# A nanobody against a Hymenobacter rhodanese-like protein

The target, a rhodanese-like domain-containing protein from Hymenobacter: MVVLDVRTPEEFSTGHLRGAQNLNFRDPNFPSLLAGLDTTKTYVLYCASGNRSGKASVLMQEKGFRKLVNAGAYKDLKAAGVKTE

The starting nanobody: QVQLQESGGGLVQPGGSLRLSCAASGRTSNLFVMGWFRQAPGKGREFVASIFWAAGDTDYTDSVKGRFTISRDNAKNTMYLQMNNLKPEDTATYYCARDLSLLLEREPEDYAHWGQGTQVTVSS

In silico complex, binder last:
């Protein structure tokens, strides 16, 4: 399974969930970047508010990703005690 | 505060089976990992298996693959370890553990909450 931070690289660099990979949803190439991912894996997506991760989830479903979890907002996850780095 | 309680340990002969349960209590989201660890006398705690609660993804140490199955029952807030074809080297105290990581962690120090342990003894 993979944890995807779909925020910008700037947001990611100021703090992110431990072990998360950054895949910027605002990147014009985001749809093409998805083609390099293994669609059989589980993906847990988060962003700043949950809005970008929700939209990214919809796009990933359309591309055949089957196991997607929208984990919502980084600040909420951090406040709930999810580990960060 | 999360509380974890293991049950289902016992004495079995080699080749036998046991099913361990770990009942969790306390308010939680589904965004956490639970795991089974074991500790033989004079050794550190060893990773056995883990599960990501929300999606059911699992990980196993190599020595138990094909023999042990981790699972969860979301309605009962309970994790299980089905242990088949038990061997003497499986003899240990088994602990359930829980962490708020979104990754399948193998290291004991990554888990914040621990049960009290249940003894599994495999002896002829």
């Amino acid at each position: 399974m993979v944890v995807l931070d779909v925020r910008t690289p700037e947001e990611f660099s100021t703090g992110h969930l431990r072990g998360a990979q950054n895949l910027n949803f605002r990147d014009p190439n985001f749809p093409s970047l998805l083609a390099g991912l293994d669609t059989t894996k589980t993906y847990v997506l988060y962003c700043a508010s949950g809005n970008r991760s929700g939209k990214a989830s919809v796009l990933m479903q359309e591309k055949g990703f089957r196991k997607l979890v929208n984990a919502g907002a980084y600040k909420d996850l951090k406040a709930a005690g999810v580990k960060t780095e | 505060q999360v509380q974890l309680q293991e049950s289902g340990g016992g004495l079995v002969q080699p080749g036998g089976s046991l099913r361990l349960s770990c009942a969790a209590s306390g308010r939680t989201s589904n965004l956490f990992v639970m795991g089974w660890f074991r500790q033989a006398p004079g050794k550190g705690r060893e990773f056995v298996a883990s599960i990501f609660w929300a999606a059911g993804d699992t990980d196993y140490t190599d020595s138990v693959k094909g023999r042990f199955t981790i699972s969860r029952d979301n309605a009962k807030n309970t994790m299980y370890l089905q242990m088949n074809n038990l061997k003497p080297e499986d003899t240990a105290t088994y602990y359930c553990a829980r962490d708020l990581s979104l990754l399948l962690e193998r290291e004991p120090e990554d888990y914040a909450h621990w049960g009290q342990g249940t003894q599994v003894t495999v002896s002829s």

The site includes the target's nonpolar M1, V44, A71 and V82 and its positively charged R18, K67 and K83. The nanobody meets it with CDR1, CDR2 and CDR3. Numbering is sequential along each chain, with no antibody scheme.

All structures and outcomes here are computed, not measured. Every mutation is in the nanobody, and each mutant is compared with the parent sequence, the best design up to that point.

## CDR3 leucines and the CDR1 contact

Q: CDR3's L100 rests on target G81, and L104 on target M1. What is the net effect of L100A/L104V?

A: A large predicted loss in binding, with no reliable placement on the target. Both side chains shrink and may no longer reach their partners, but their effects cannot be separated.

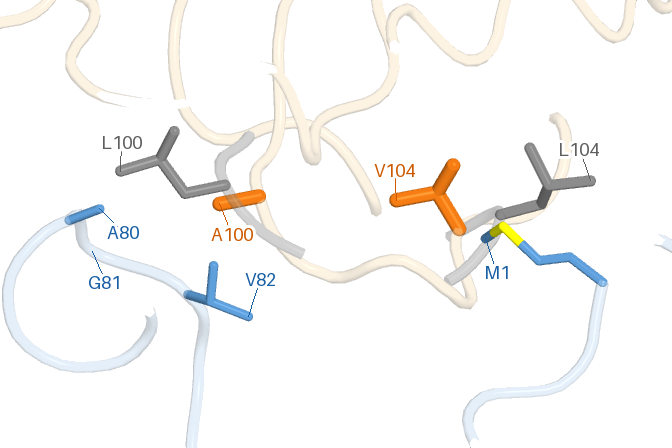
L100A/L104V near target M1, G81 and V82, with old side chains gray, new ones orange and target residues blue. These views use one predicted model apiece and draw its polar contacts as dashes; the text follows the consensus of the predictions, so the two can differ.

Q: CDR1's L31 lies against target A71. Would L31I be worth keeping?

A: No, predicted binding declines. I31 touches target L77 instead, and L102 gains target L17, but D57 leaves target M1 and D110 loses its salt bridge to target K83. Isoleucine branches closer to the backbone, which may shift how this parent sits.

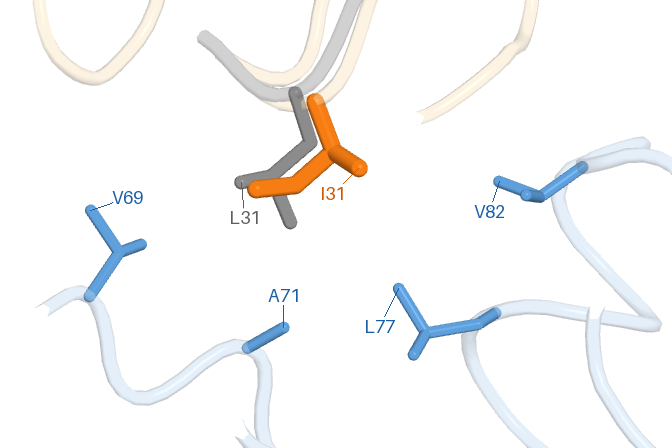
L31I near target V69, A71, L77 and V82.

Q: Is L100K, replacing the leucine on target G81, an improvement?

A: No, a predicted step backward. K100 still touches G81 and adds a hydrogen bond to the backbone of target A80. That bond may not repay the cost of placing a charge where a nonpolar side chain sat.

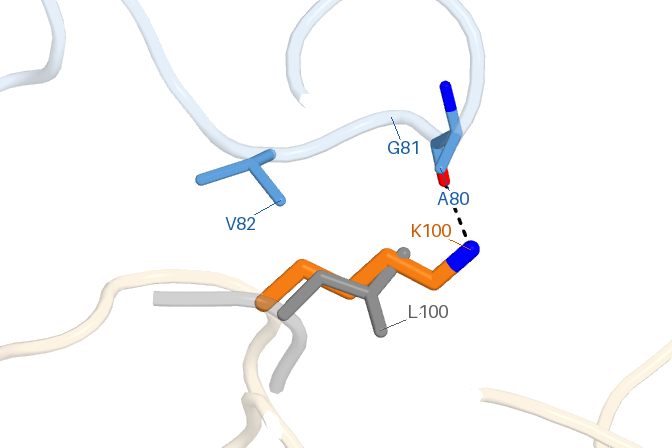
L100K near target A80, G81 and V82.

Q: L100 meets target G81, while CDR3's Y111 has no lasting target contact. Does L100F/Y111K gain or lose affinity?

A: It loses much predicted affinity, and no dependable complex emerges. The ring at 100 may fit poorly, or Y111 may be needed to support the loop.

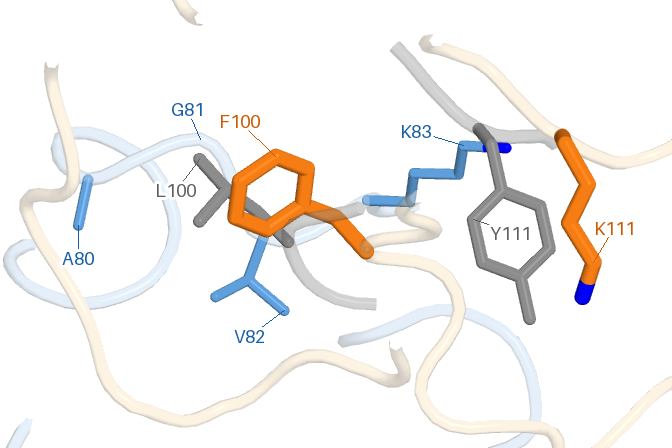
L100F/Y111K near target A80, G81, V82 and K83.

## CDR2 and the charged contacts

Q: CDR2's F52 covers target M1 and V44, while Y111 stays off the target. Could F52G/Y111K give a tighter hold?

A: No, the predicted hold is far looser and the binding position uncertain. Glycine removes the ring from a hydrophobic patch, a plausible cost, though Y111K is also in the previous mutant and could contribute to both losses.

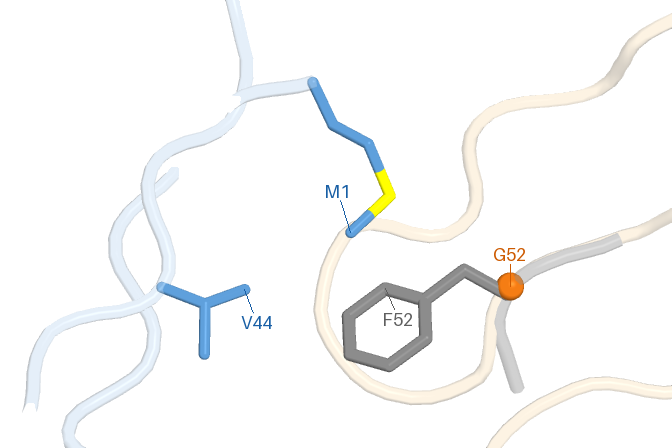
F52G near target M1 and V44, with the mutant laid onto the earlier design's pose.

Q: CDR2's A55 grazes target T42, K67 and V69. CDR3's D110 forms salt bridges with target R18 and K83, and a backbone hydrogen bond with K83. What is the net effect of A55G/D110T?

A: A net loss in predicted binding. G55 gains a backbone hydrogen bond to K67 and T110 keeps the one to K83, but the salt bridges from 110 vanish. Removing that negative charge is a likely cause, though it is not tested alone.

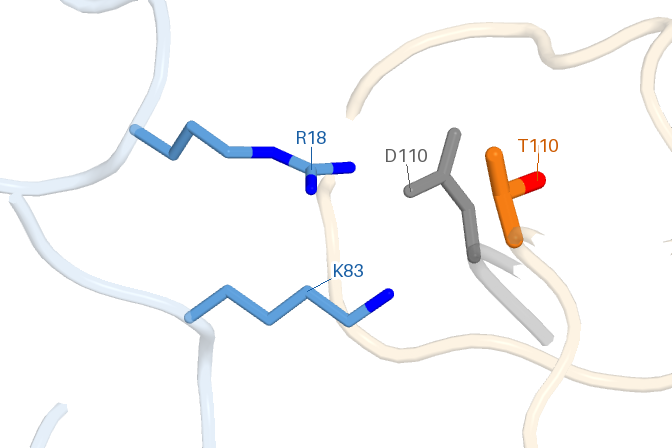
D110T near target R18 and K83.

Q: In CDR3, D99 forms a salt bridge with target K83, and E109 has no stable partner on the target. Would D99Q/E109G be worth keeping?

A: Yes, predicted binding improves, and this becomes the parent sequence. Q99 only brushes target G81, and G109 only brushes K83. D110 loses its backbone hydrogen bond to K83, while A54 gains target V69 and L100 gains target A80. Shedding these acids may let the loop settle better, and the salt bridge from 99 appears dispensable.

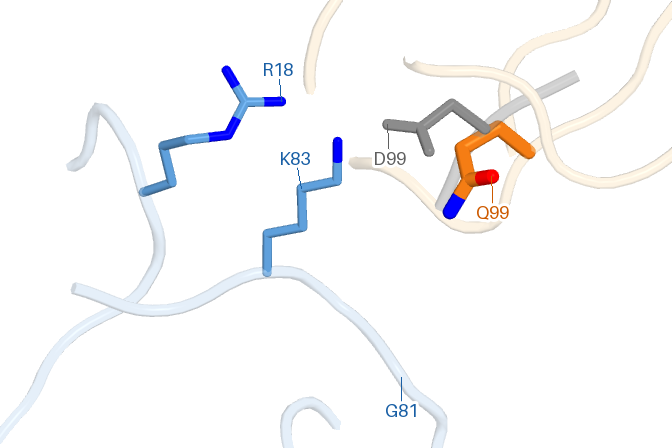
D99Q near target R18, G81 and K83.

Q: Neither F32 in CDR1 nor S101 in CDR3 touches the target consistently. Is F32Y/S101T an improvement?

A: No, a predicted step backward. Y32 stays off the target, T101 just reaches target V82, and L104 loses target M1. That lost packing may matter, but either mutation could be responsible.

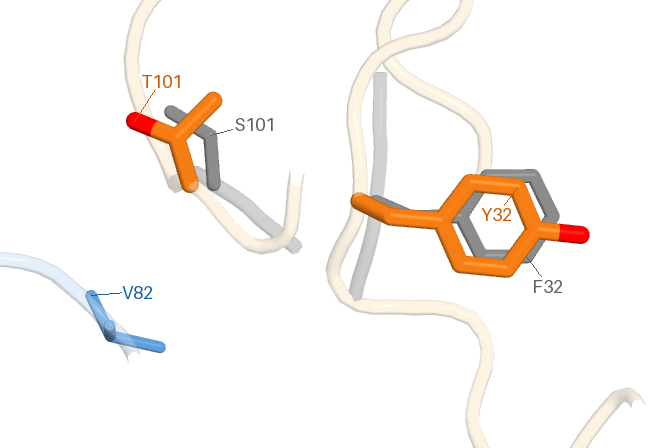
F32Y/S101T near target V82.

## Around target M1, V3 and V44

Q: F52 sits on target M1 and V44, and L104 also meets M1. Does F52Y/L104I gain or lose affinity?

A: It loses heavily in the prediction, which finds no trustworthy pose. Both mutations look conservative, but a hydroxyl on the ring or a relocated branch could each upset a close nonpolar fit around M1.

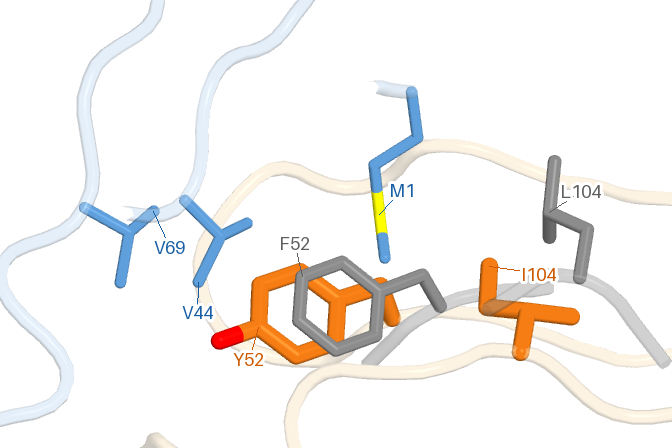
F52Y/L104I near target M1, V44 and V69.

Q: CDR2's D57 touches target M1 and T42, hydrogen-bonds to T42 and forms a salt bridge with target K67. L104 lies on M1. Could D57S/L104F give a tighter hold?

A: No, a far looser predicted hold, without a convincing pose. Serine cannot form the salt bridge and phenylalanine may crowd M1, so either could explain it.

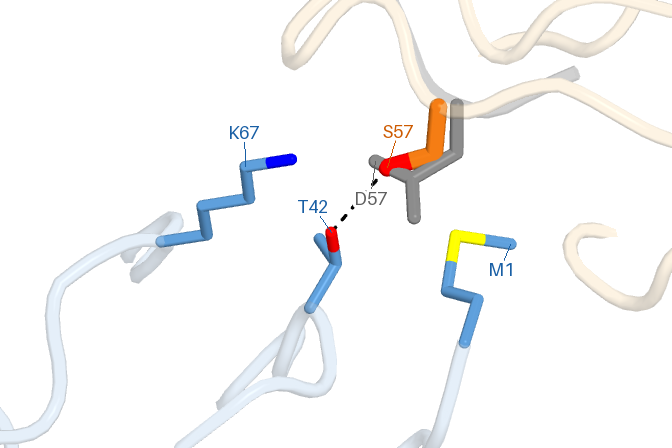
D57S near target M1, T42 and K67.

Q: In this parent, CDR3's L102 contacts target V3 and V44, and D110 pairs with target K83. What is the net effect of L102F/D110E?

A: A net loss in predicted binding. F102 adds target L17 and V82, and E110 keeps the salt bridge. However, D57 and L104 leave target M1, and L100 leaves target A80. The larger side chains may gain local contact by displacing their neighbours.

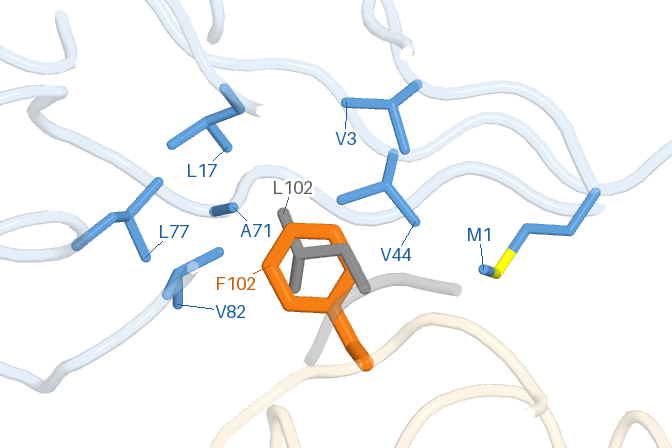
L102F near target M1, V3, L17, V44 and V82.

## CDR3 beside target R18 and G19, and the flanking loops

Q: Q99 only skims target G81, and S101 makes no regular target contact. Would Q99G/S101T be worth keeping?

A: Yes, predicted binding improves greatly, and this becomes the parent sequence. G99 makes no lasting contact, but T101 lies against target R18 and L100 forms a backbone-to-backbone hydrogen bond with target K83. L103 takes over target V3 from L102, which gains target V82. The A54 contact with target V69 and the L100 contact with target A80 fade.

Glycine's flexibility may allow CDR3 to reseat itself. S101T also appears in a losing mutant with F32Y, so its value may depend on its company, and neither mutation can take sole credit.

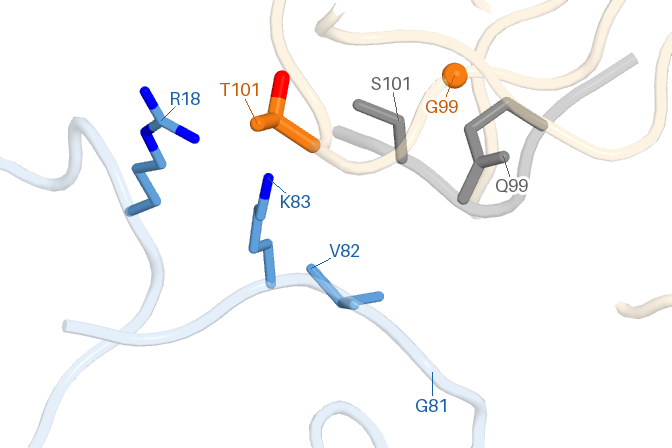
Q99G/S101T near target R18, G81, V82 and K83.

Q: D57 touches target M1, hydrogen-bonds to target T42 and pairs with target K67. CDR3's L103 lies on target V3 and G19. Is D57L/L103Y an improvement?

A: No, a large predicted step backward. L57 still touches M1 and T42 but loses the hydrogen bond and salt bridge. Y103 adds M1 and hydrogen-bonds to the backbone of target R18 and G19, while T101 and D110 gain target K83. Yet L104 loses M1. The new contacts apparently cannot offset the lost ones.

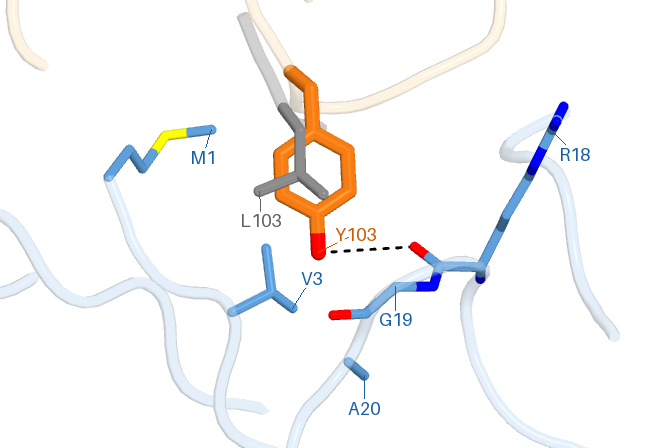
L103Y near target M1, V3, R18 and G19.

Q: F52 rests on target M1 and V44, and A55 lightly touches target T42, K67 and V69. Does F52Y/A55V gain or lose affinity?

A: Predicted affinity falls sharply, and the placement is unreliable. Both mutants carrying F52Y behave this way, suggesting that the patch dislikes the hydroxyl, although valine may also crowd position 55.

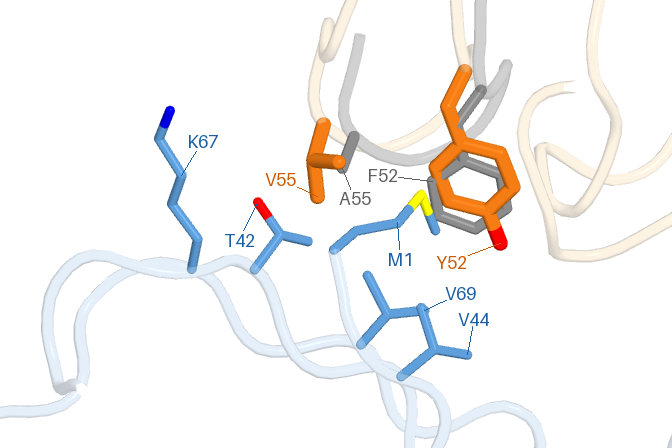
F52Y/A55V near target M1, T42, V44, K67 and V69.

Q: Could L103F, replacing the leucine on target V3 and G19, give a tighter hold?

A: No, the predicted hold is far looser. F103 keeps those partners, but L104 loses target M1, and T101 moves from target R18 to K83, which D110 also pairs with. This resembles the tyrosine mutant and suggests that a ring at 103 pushes the loop out of position.

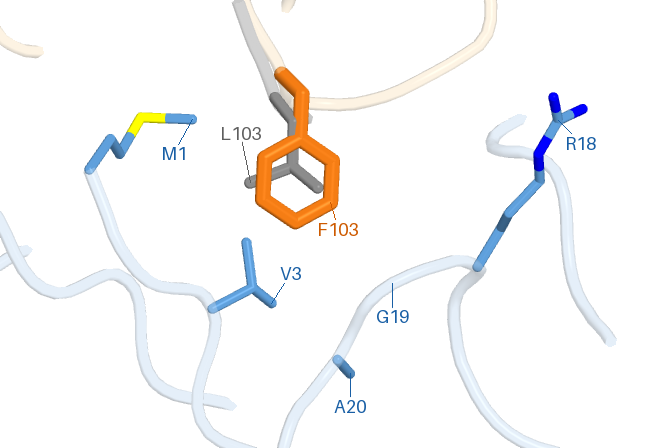
L103F near target M1, V3, R18 and G19.

Q: L31 now contacts target A71 and L77, and L103 meets target V3 and G19. What is the net effect of L31Y/L103V?

A: A large predicted loss, with no well-defined complex. Tyrosine may be too bulky at 31, or valine too short at 103.

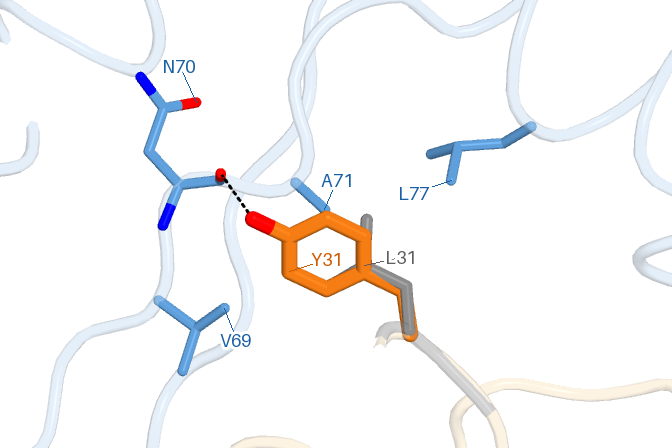
L31Y near target V69, N70, A71 and L77.

Q: CDR2's A54 grazes target V69, while L100 lies against target K83 and shares a backbone hydrogen bond with it. Would A54R/L100D be worth keeping?

A: No, predicted binding declines steeply. R54 packs against V69 and D100 retains the K83 contacts, so the contacts do not explain the drop. Charges beside nonpolar surface may be costly, which would also fit L100K.

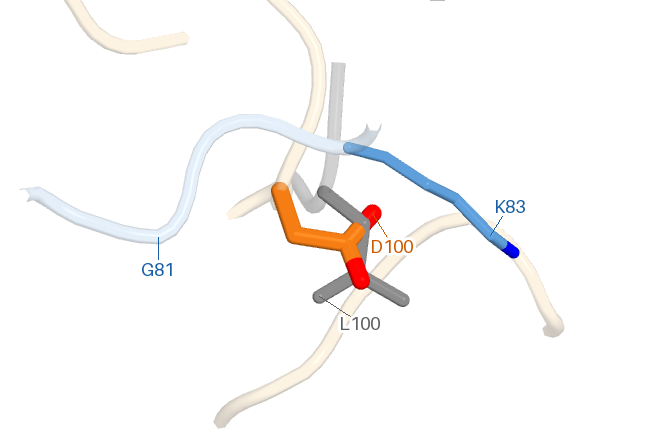
L100D near target G81 and K83.

Q: Is L104G, removing the side chain that lies on target M1, an improvement?

A: No, a large predicted step backward. G104 hardly reaches M1. L103 picks up that contact and D110 pairs with target K83, but T101 loses target R18 and L102 loses target V82. Leucine at 104 probably both covers M1 and steadies the loop.

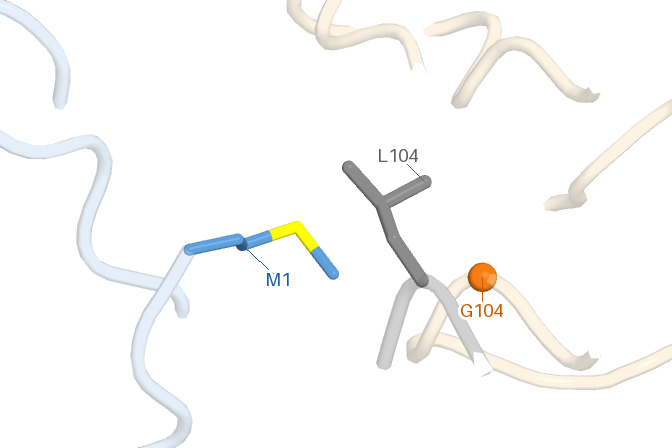
L104G near target M1.

Q: With L31 on target A71 and L77, does L31I gain or lose affinity in the present parent?

A: It gains predicted affinity and is kept. I31 holds the same partners, and F52 adds target V69. The same mutation ranks worse in the starting sequence, which differs only at 99, 101 and 109, so the altered CDR3 probably lets isoleucine fit without disturbing other contacts.

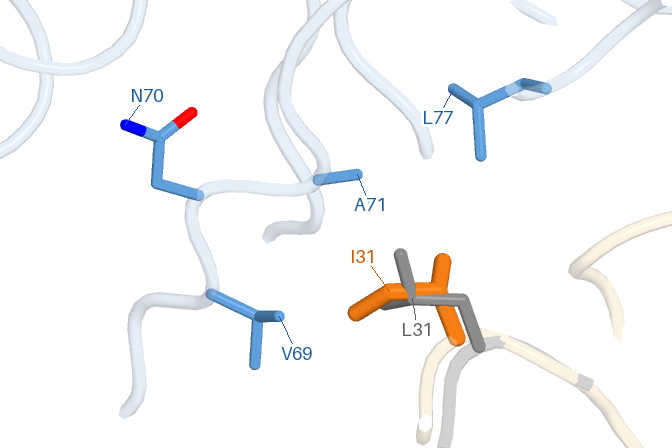
L31I near target V69, N70, A71 and L77.

## What the target favors

The best design carries L31I/D99G/S101T/E109G. It ranks far above the start, and its interface is predicted with confidence.

Its sequence: QVQLQESGGGLVQPGGSLRLSCAASGRTSNIFVMGWFRQAPGKGREFVASIFWAAGDTDYTDSVKGRFTISRDNAKNTMYLQMNNLKPEDTATYYCARGLTLLLEREPGDYAHWGQGTQVTVSS

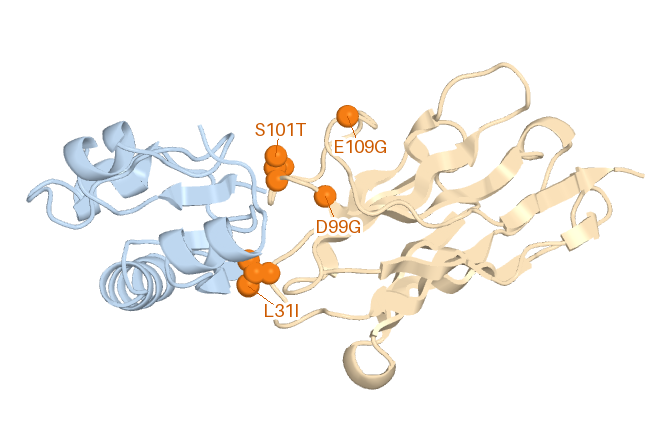
The whole final complex, with the target pale blue, the nanobody pale orange and side chains that differ from the start as orange spheres.

The predictions favor closely fitted nonpolar side chains. On the nanobody, that means phenylalanine at 52 over target M1, V44 and V69, and leucines at 102 on target L17 and V82, at 103 on target V3 and G19, and at 104 on target M1. Isoleucine at 31 suits target A71 and L77 once CDR3 is altered.

Around this packing, they favor keeping nanobody D57 for target T42 and K67, D110 for target R18, and L100 for target K83, which it meets through packing and a backbone hydrogen bond. Glycines at 99 and 109 and threonine at 101 belong to the preferred CDR3, though none is tested alone.

The clearest things to avoid, each from a single mutation, are lysine at 100, phenylalanine at 103 and glycine at 104. Paired mutations also caution against tyrosine at 52, a ring at 102 and removing the acids at 57 or 110. Added contacts often come with lower predicted binding here, especially when nanobody L104 loses target M1.